Designing a minibinder against ClpS

The target is the ATP-dependent Clp protease adapter protein ClpS from Alphaproteobacteria.

Target sequence: MSDIFSAADKPSTIERPKDETRPKLARPRLHKVILLNDDYTPREFVVMLLKAEFGMNEPQALGVMLTAHRRGACVVAVFPRDVAETKSARASDAARAKGYPLMFTTEPEE

Starting binder sequence: MDYEFLLRLFAELFEQLGDDEGERLELMIDFLREMLEEARREGSPMAERIEALYRRLEERYREFA

In silico complex, binder last:
């Protein structure tokens, strides 16, 4: 009896194509890049980093720094996931290179 | 730490504020108050300039009320 019922674990054919049935490629998920406040990083460095890494002008960068200072965090920008993760990591690494604990994270926008 | 740099940025942002940006103005006032307290504690000669800008922002904020 070579009945395939004992092969109820035939997951090979269904799982692969099912994840591809929806047009996920047609709807890029956007991710927030979020600045987290800390009490140790110099405020002028935060402003300069926002300008250098996210292309902000000075009023924008100051506004973000003030918001993070008051509220603990502030959204800096929104990008597709891979870009958001790359820019967040790069900005955090730049702070680490100066010995500062300043940190950026990401989360899905929706 | 770099009071002169920060004061320049605050002055620029203040000049660009629209009439409906009271929340932004509150954030600036709160931060300038903290900065003024720190400058006074350190004996910084910048304290007078920080206070002058702080008072201008407070006056503008009262006009929103």
């Amino acid at each position: 009896m070579s009945d395939i019922f004992s092969a109820a674990d035939k997951p090979s054919t269904i799982e692969r194509p099912k994840d591809e049935t929806r047009p996920k490629l047609a709807r890029p998920r956007l991710h927030k890049v979020i600045l987290l406040n800390d009490d140790y990083t110099p405020r002028e460095f935060v402003v300069m980093l926002l300008k250098a890494e996210f292309g902000m002008n000075e009023p924008q960068a100051l506004g973000v720094m003030l918001t993070a200072h008051r509220r603990g965090a502030c959204v800096v920008a929104v990008f597709p996931r891979d870009v958001a993760e790359t820019k967040s990591a790069r900005a955090s690494d730049a702070a680490r290179a100066k010995g500062y604990p300043l940190m950026f994270t990401t989360e899905p926008e929706e | 730490m770099d009071y002169e740099f920060l004061l320049r940025l605050f002055a620029e942002l203040f000049e660009q504020l629209g009439d409906d940006e009271g929340e932004r103005l509150e954030l600036m006032i709160d931060f300038l108050r903290e900065m003024l307290e720190e400058a006074r504690r350190e004996g910084s000669p910048m304290a007078e300039r920080i206070e002058a800008l702080y008072r201008r922002l407070e006056e503008r904020y009262r006009e929103f009320a």

All structures and binding effects described here are computed predictions, and none has been measured.

1. What happens when Phe10His puts a smaller, more polar ring in the binder's first helix? The design is predicted to bind better and becomes the current lead. Histidine rests against the target's Leu62 and Leu66, as phenylalanine did. Elsewhere, binder Gln16 now meets target Pro59, binder Leu27 reaches target Thr67, and binder Glu26 forms a salt bridge with target Arg70. The smaller ring may let neighbouring residues settle closer while still covering both leucines.

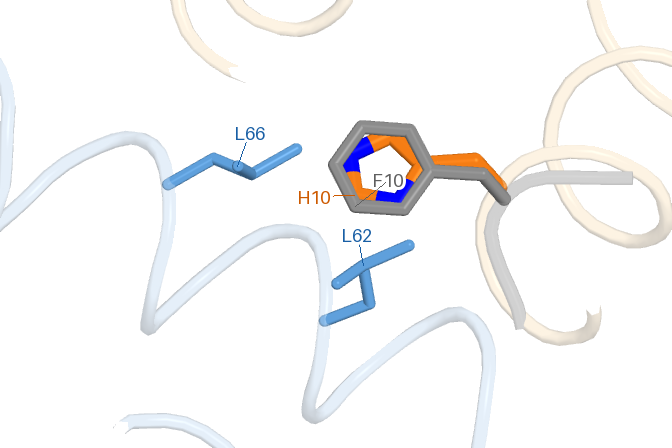
Phe10His is shown with the old side chain in gray, the new one in orange, and target Leu62 and Leu66 in blue. Throughout, dashed lines are the polar contacts of just the one model drawn; a bond that most other predictions lack is treated as absent in the text.

2. With His10 in place, what does Leu9Ala do next door? Predicted affinity falls sharply, and the current lead stands. Binder Leu9 lies against the target's Val47, Glu58 and Leu62, whereas the alanine design has no reliable bound arrangement. A lone methyl group is probably too short to fill that largely nonpolar space.

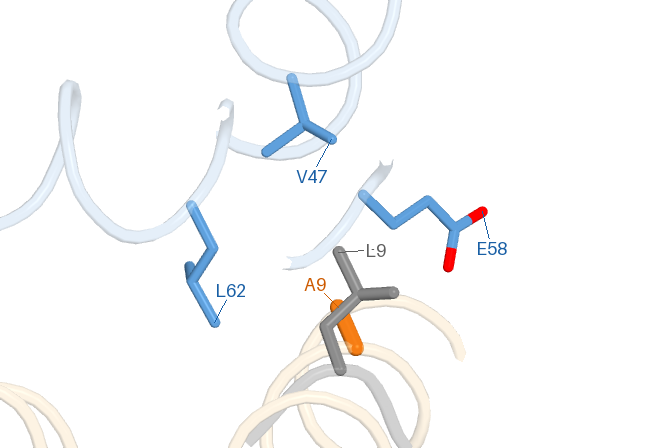
Leu9Ala is shown with target Val47, Glu58 and Leu62.

3. How does a larger side chain fare there, with Leu9Phe? It comes out far behind in the prediction, so leucine stays. Leucine's fit against target Val47, Glu58 and Leu62 gives way to an uncertain placement of the binder. Taken with alanine, this suggests that the site selects for size and shape as well as hydrophobicity.

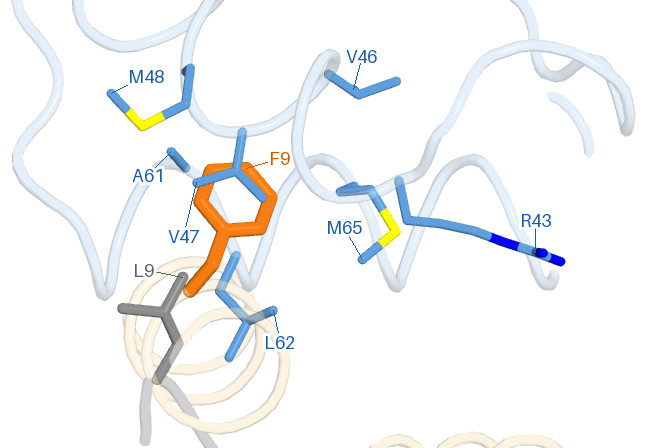
Leu9Phe is laid onto the earlier pose among target Arg43, Val46, Val47, Met48, Ala61, Leu62 and Met65.

4. What comes of Ala65Gln, at the binder's last residue? Predicted binding is stronger, and the change joins His10 in the current lead. Neither side chain makes a lasting contact with the target, and the salt bridge from binder Glu26 to target Arg70 disappears. The contacts do not explain this gain.

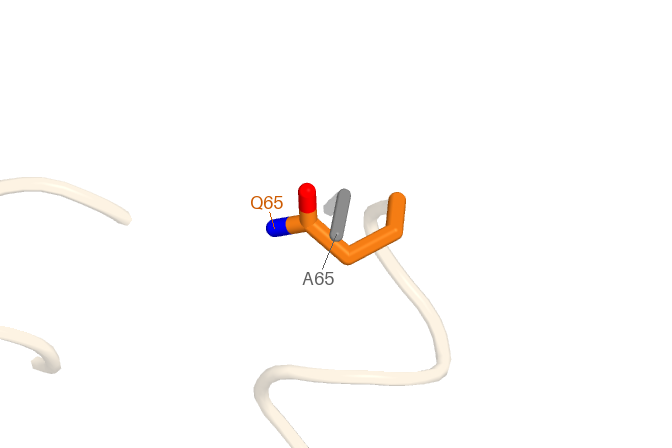
Ala65Gln is shown with no target residue near enough to draw.

5. Back in the first helix, what is the effect of Leu13Ala? The modelled interface deteriorates greatly, and the change is dropped. Binder Leu13 sits against target Leu62, while alanine only grazes that residue and target Pro59. A hydrogen bond appears between binder Arg24 and the backbone of target Pro59, but it apparently cannot make up for the lost hydrophobic packing.

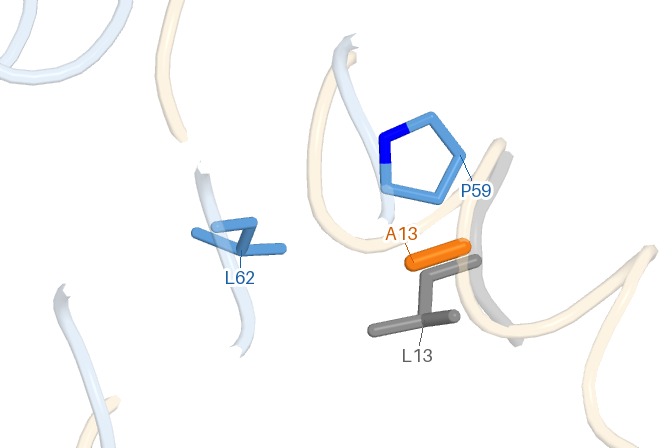
Leu13Ala appears beside target Pro59 and Leu62.

6. Does Phe64Met, in the third helix, make a difference? Predicted affinity is essentially unchanged, and the current lead keeps phenylalanine. Neither residue engages the target consistently, which may be why the exchange is tolerated. The binder does shift, and its Glu34 stops packing against target His69, with no clear net effect.

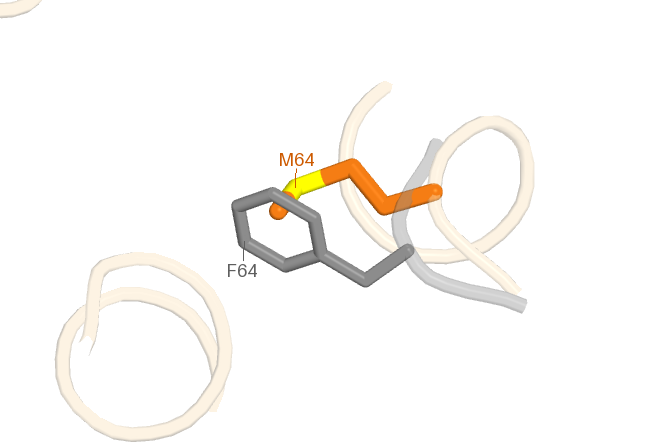
Phe64Met is shown with the old binder laid onto the new pose and no target residue close enough to draw.

7. What if Glu34His puts a ring in place of an acid in the second helix? The design is predicted to bind far worse and is set aside. Binder Glu34 both hydrogen-bonds to target His69 and leans against it, but with histidine no dependable complex emerges. Histidine can form hydrogen bonds too, though its ring may be unable to present an acceptor where the flexible glutamate does.

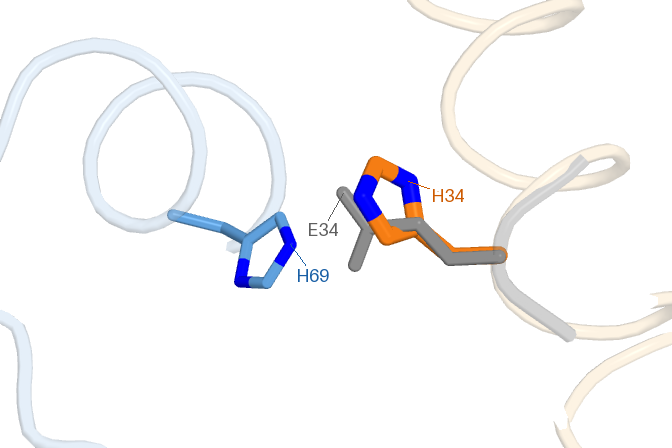
Glu34His is overlaid on the earlier pose next to target His69.

8. How does Leu27His turn out, earlier in the same helix? Predicted binding is much weaker, so Leu27 remains. In the current lead this leucine lies along target Arg70, and without it the binder's position is unresolved. Arginine has a hydrocarbon stem beneath its charged tip, and leucine plausibly suits that surface better than a polar ring does.

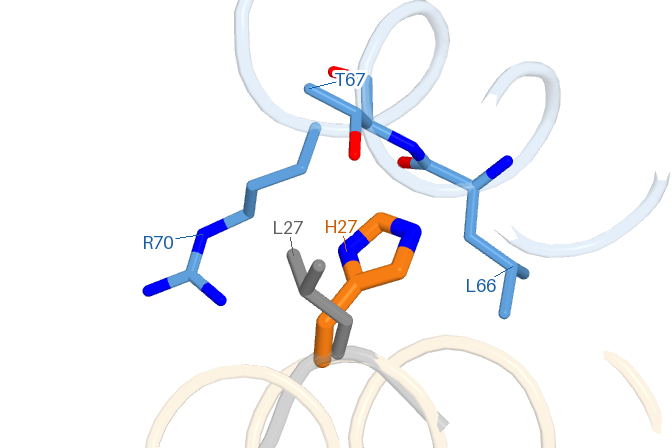
Leu27His is laid onto the earlier pose with target Leu66, Thr67 and Arg70.

9. What about an amide at position 34, with Glu34Asn? Predicted affinity falls steeply, and glutamate is retained. The hydrogen bond and packing with target His69 give way to a complex too uncertain to interpret. Asparagine and histidine both lack glutamate's negative charge and flexible reach, so either property could be what matters.

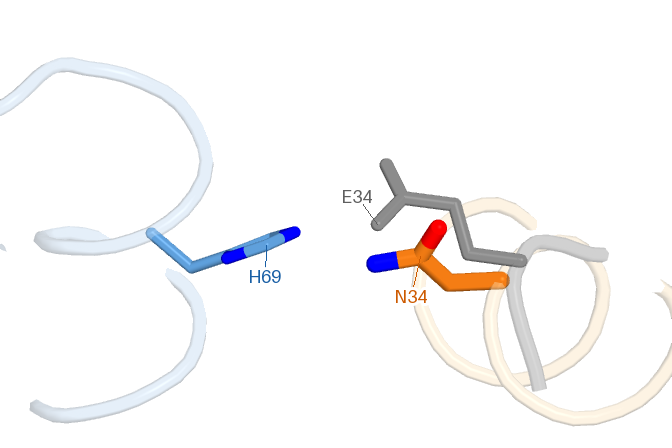
Glu34Asn is superimposed on the earlier pose beside target His69.

10. What follows when Phe31Trp enlarges an aromatic residue in the second helix? The design comes out far behind in the prediction and is not kept. Binder Phe31 nestles among the target's Arg43, Met65, Leu66 and His69. Tryptophan instead meets target Leu66 and Thr67, with the binder docked differently. The double ring is probably too bulky for the space that phenylalanine occupies.

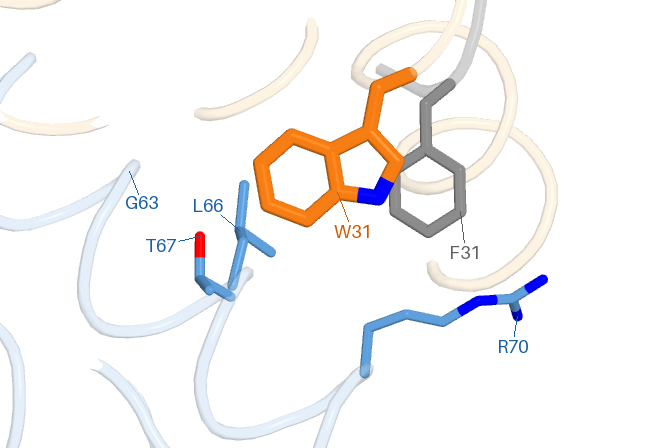
Phe31Trp is shown with the old binder laid onto the new pose, near target Gly63, Leu66, Thr67 and Arg70.

11. Where does Leu6Lys, which adds a charge to the first helix, leave the design? It is predicted to bind much worse, and the current lead is unchanged. Binder Leu6 presses against target Arg43, while the lysine design cannot be placed with any certainty. A likely reason is that a nonpolar contact has been exchanged for a positive charge beside another positive charge.

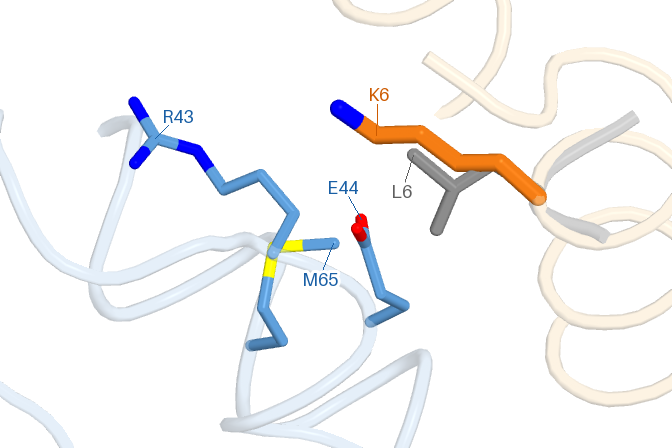
Leu6Lys is laid onto the earlier pose with target Arg43, Glu44 and Met65.

12. And how does arginine compare at that position, with Leu6Arg? Predicted binding is again far weaker than in the current lead, so leucine stays. No trustworthy arrangement replaces its contact with target Arg43. Although target Glu44 is nearby as a possible partner, both basic residues fare badly, which suggests that compact, uncharged packing is more useful here.

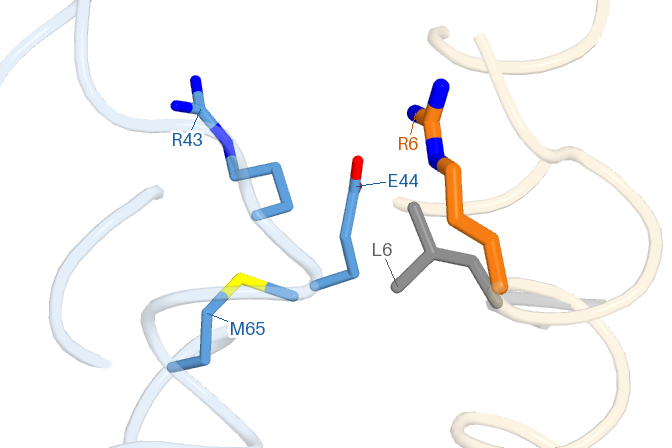
Leu6Arg is overlaid on the earlier pose near target Arg43, Glu44 and Met65.

13. What does His10Val bring, with a branched hydrocarbon in place of the ring? The modelled interface deteriorates severely, and His10 is kept. Histidine covers target Leu62 and Leu66, whereas valine merely brushes Leu62, and binder Phe31 also loses touch with target His69. Since phenylalanine and histidine both span the two leucines, reach seems to count for more than hydrophobicity alone.

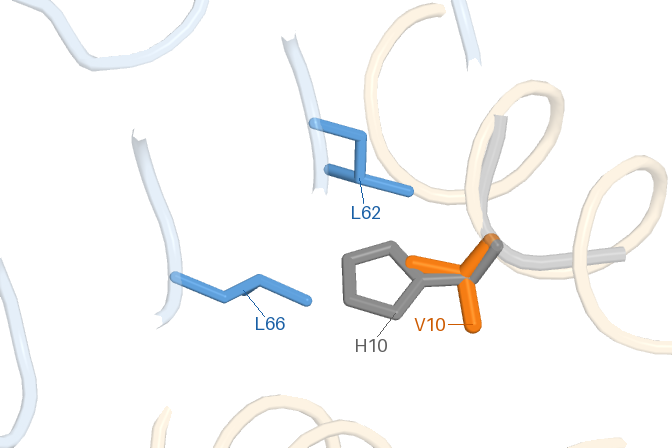
His10Val appears with target Leu62 and Leu66.

14. Near the start of the first helix, what is the result of Phe5Ser? Predicted affinity falls a long way, and the change is discarded. Binder Phe5 spreads across the target's Glu44, Val47 and Met48, while the serine design finds no well-defined position. A small polar side chain presumably leaves this mostly nonpolar patch uncovered.

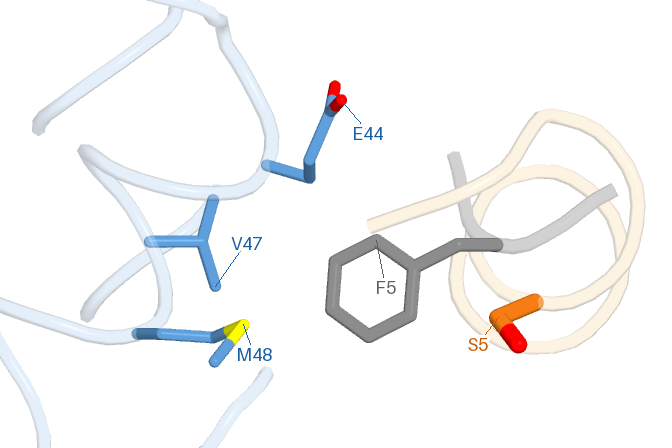
Phe5Ser is laid onto the earlier pose beside target Glu44, Val47 and Met48.

15. What happens if Asp30Leu makes the second helix more hydrophobic? The design is predicted to bind far worse, so aspartate remains. Binder Asp30 forms a salt bridge with target Arg70, which leucine cannot do, and the docking becomes unreliable. The binder appears to need a negative partner for this arginine alongside the packing from its own Leu27.

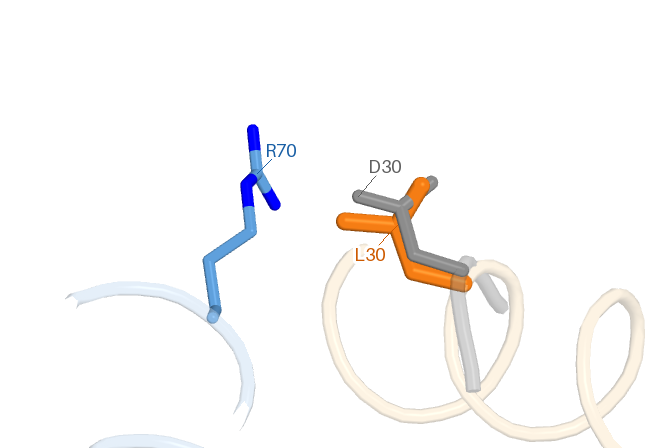
Asp30Leu is superimposed on the earlier pose next to target Arg70.

16. How does a charge reversal in the first helix, Glu12Lys, play out? It comes out far behind in the prediction and is not carried forward. Binder Glu12 sits close to the like-charged target Glu58, so lysine might be expected to turn repulsion into attraction. Yet the design yields no convincing bound structure, and the contacts do not say why.

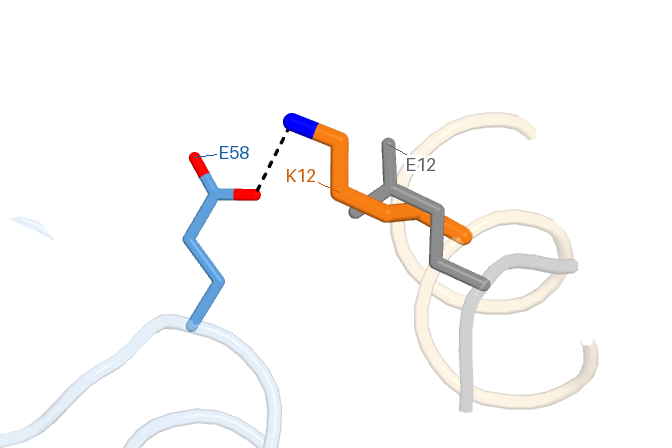
Glu12Lys is shown with target Glu58.

17. What does a bigger ring do at position 5, with Phe5Trp? Predicted binding is much weaker, and the current lead keeps Phe5. Phenylalanine's contacts with target Glu44, Val47 and Met48 give way to an ill-defined complex. With both serine and tryptophan disfavored, this patch seems to suit a nonpolar group of about phenylalanine's size.

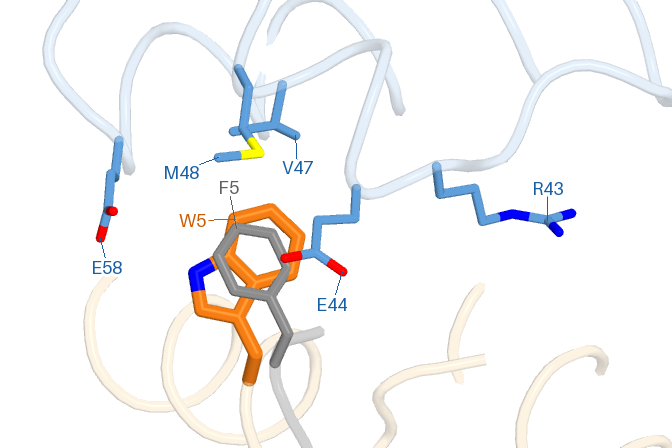
Phe5Trp appears among target Arg43, Glu44, Val47, Met48 and Glu58.

18. What results when Arg24Met removes a charge from the second helix? Predicted affinity rises, and this design becomes the current lead. Arginine only skims the target's Pro59 and Gly63, whereas methionine settles onto Gly63. Binder Leu27 and Met28 also gain contact with target Leu66. Glycine leaves the surface of its helix open, and a flexible nonpolar side chain may lie there more easily, letting its neighbours approach.

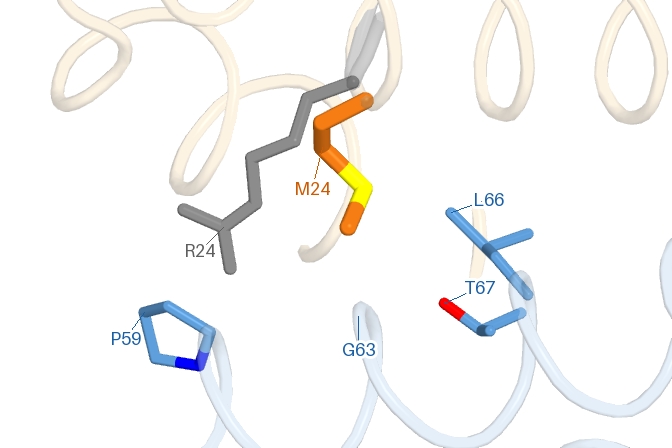
Arg24Met is shown with target Pro59, Gly63, Leu66 and Thr67.

The best design overall carries Phe10His/Arg24Met/Ala65Gln and is predicted to bind far better than the starting binder, with a confidently modelled interface.

Final binder sequence: MDYEFLLRLHAELFEQLGDDEGEMLELMIDFLREMLEEARREGSPMAERIEALYRRLEERYREFQ

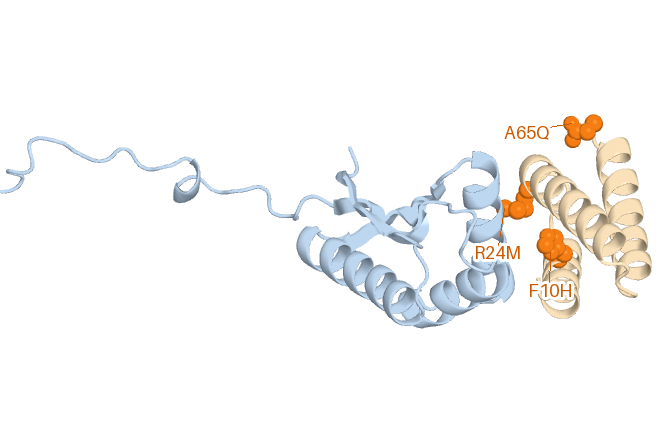
The whole final complex is shown with the target in pale blue, the binder in pale orange, and the side chains changed by Phe10His/Arg24Met/Ala65Gln as orange spheres.

What, then, does ClpS want from a binder? Along the binder's first helix, the predictions favor closely fitted nonpolar side chains: Phe5 against target Glu44 and Val47, Leu6 against target Arg43, Leu9 among target Val47, Glu58 and Leu62, and Leu13 against target Leu62. At binder position 10 they favor a ring that spans target Leu62 and Leu66, with histidine ahead of phenylalanine.

Along the second helix, they favor Met24 over target Gly63, Leu27 against target Leu66, Thr67 and Arg70, and Phe31 among target Arg43, Met65, Leu66 and His69. Acidic binder residues complete this face, with Asp30 pairing with target Arg70 and Glu34 hydrogen-bonding to target His69. The model also has salt bridges from binder Arg8 to target Glu58 and from binder Glu23 to target Arg71, though no design tests their worth. Glutamine at binder position 65 is favored for reasons the contacts do not reveal.

The predictions argue against putting small side chains at binder positions 5, 9, 10 or 13, enlarging those at 5, 9 or 31, introducing a positive charge at 6 or 12, placing a polar ring at 27, or giving up the acids at 30 and 34. Above all, they favor snug, largely nonpolar packing around the target's Val47, Leu62 and Leu66, bordered by acidic partners for its His69 and Arg70.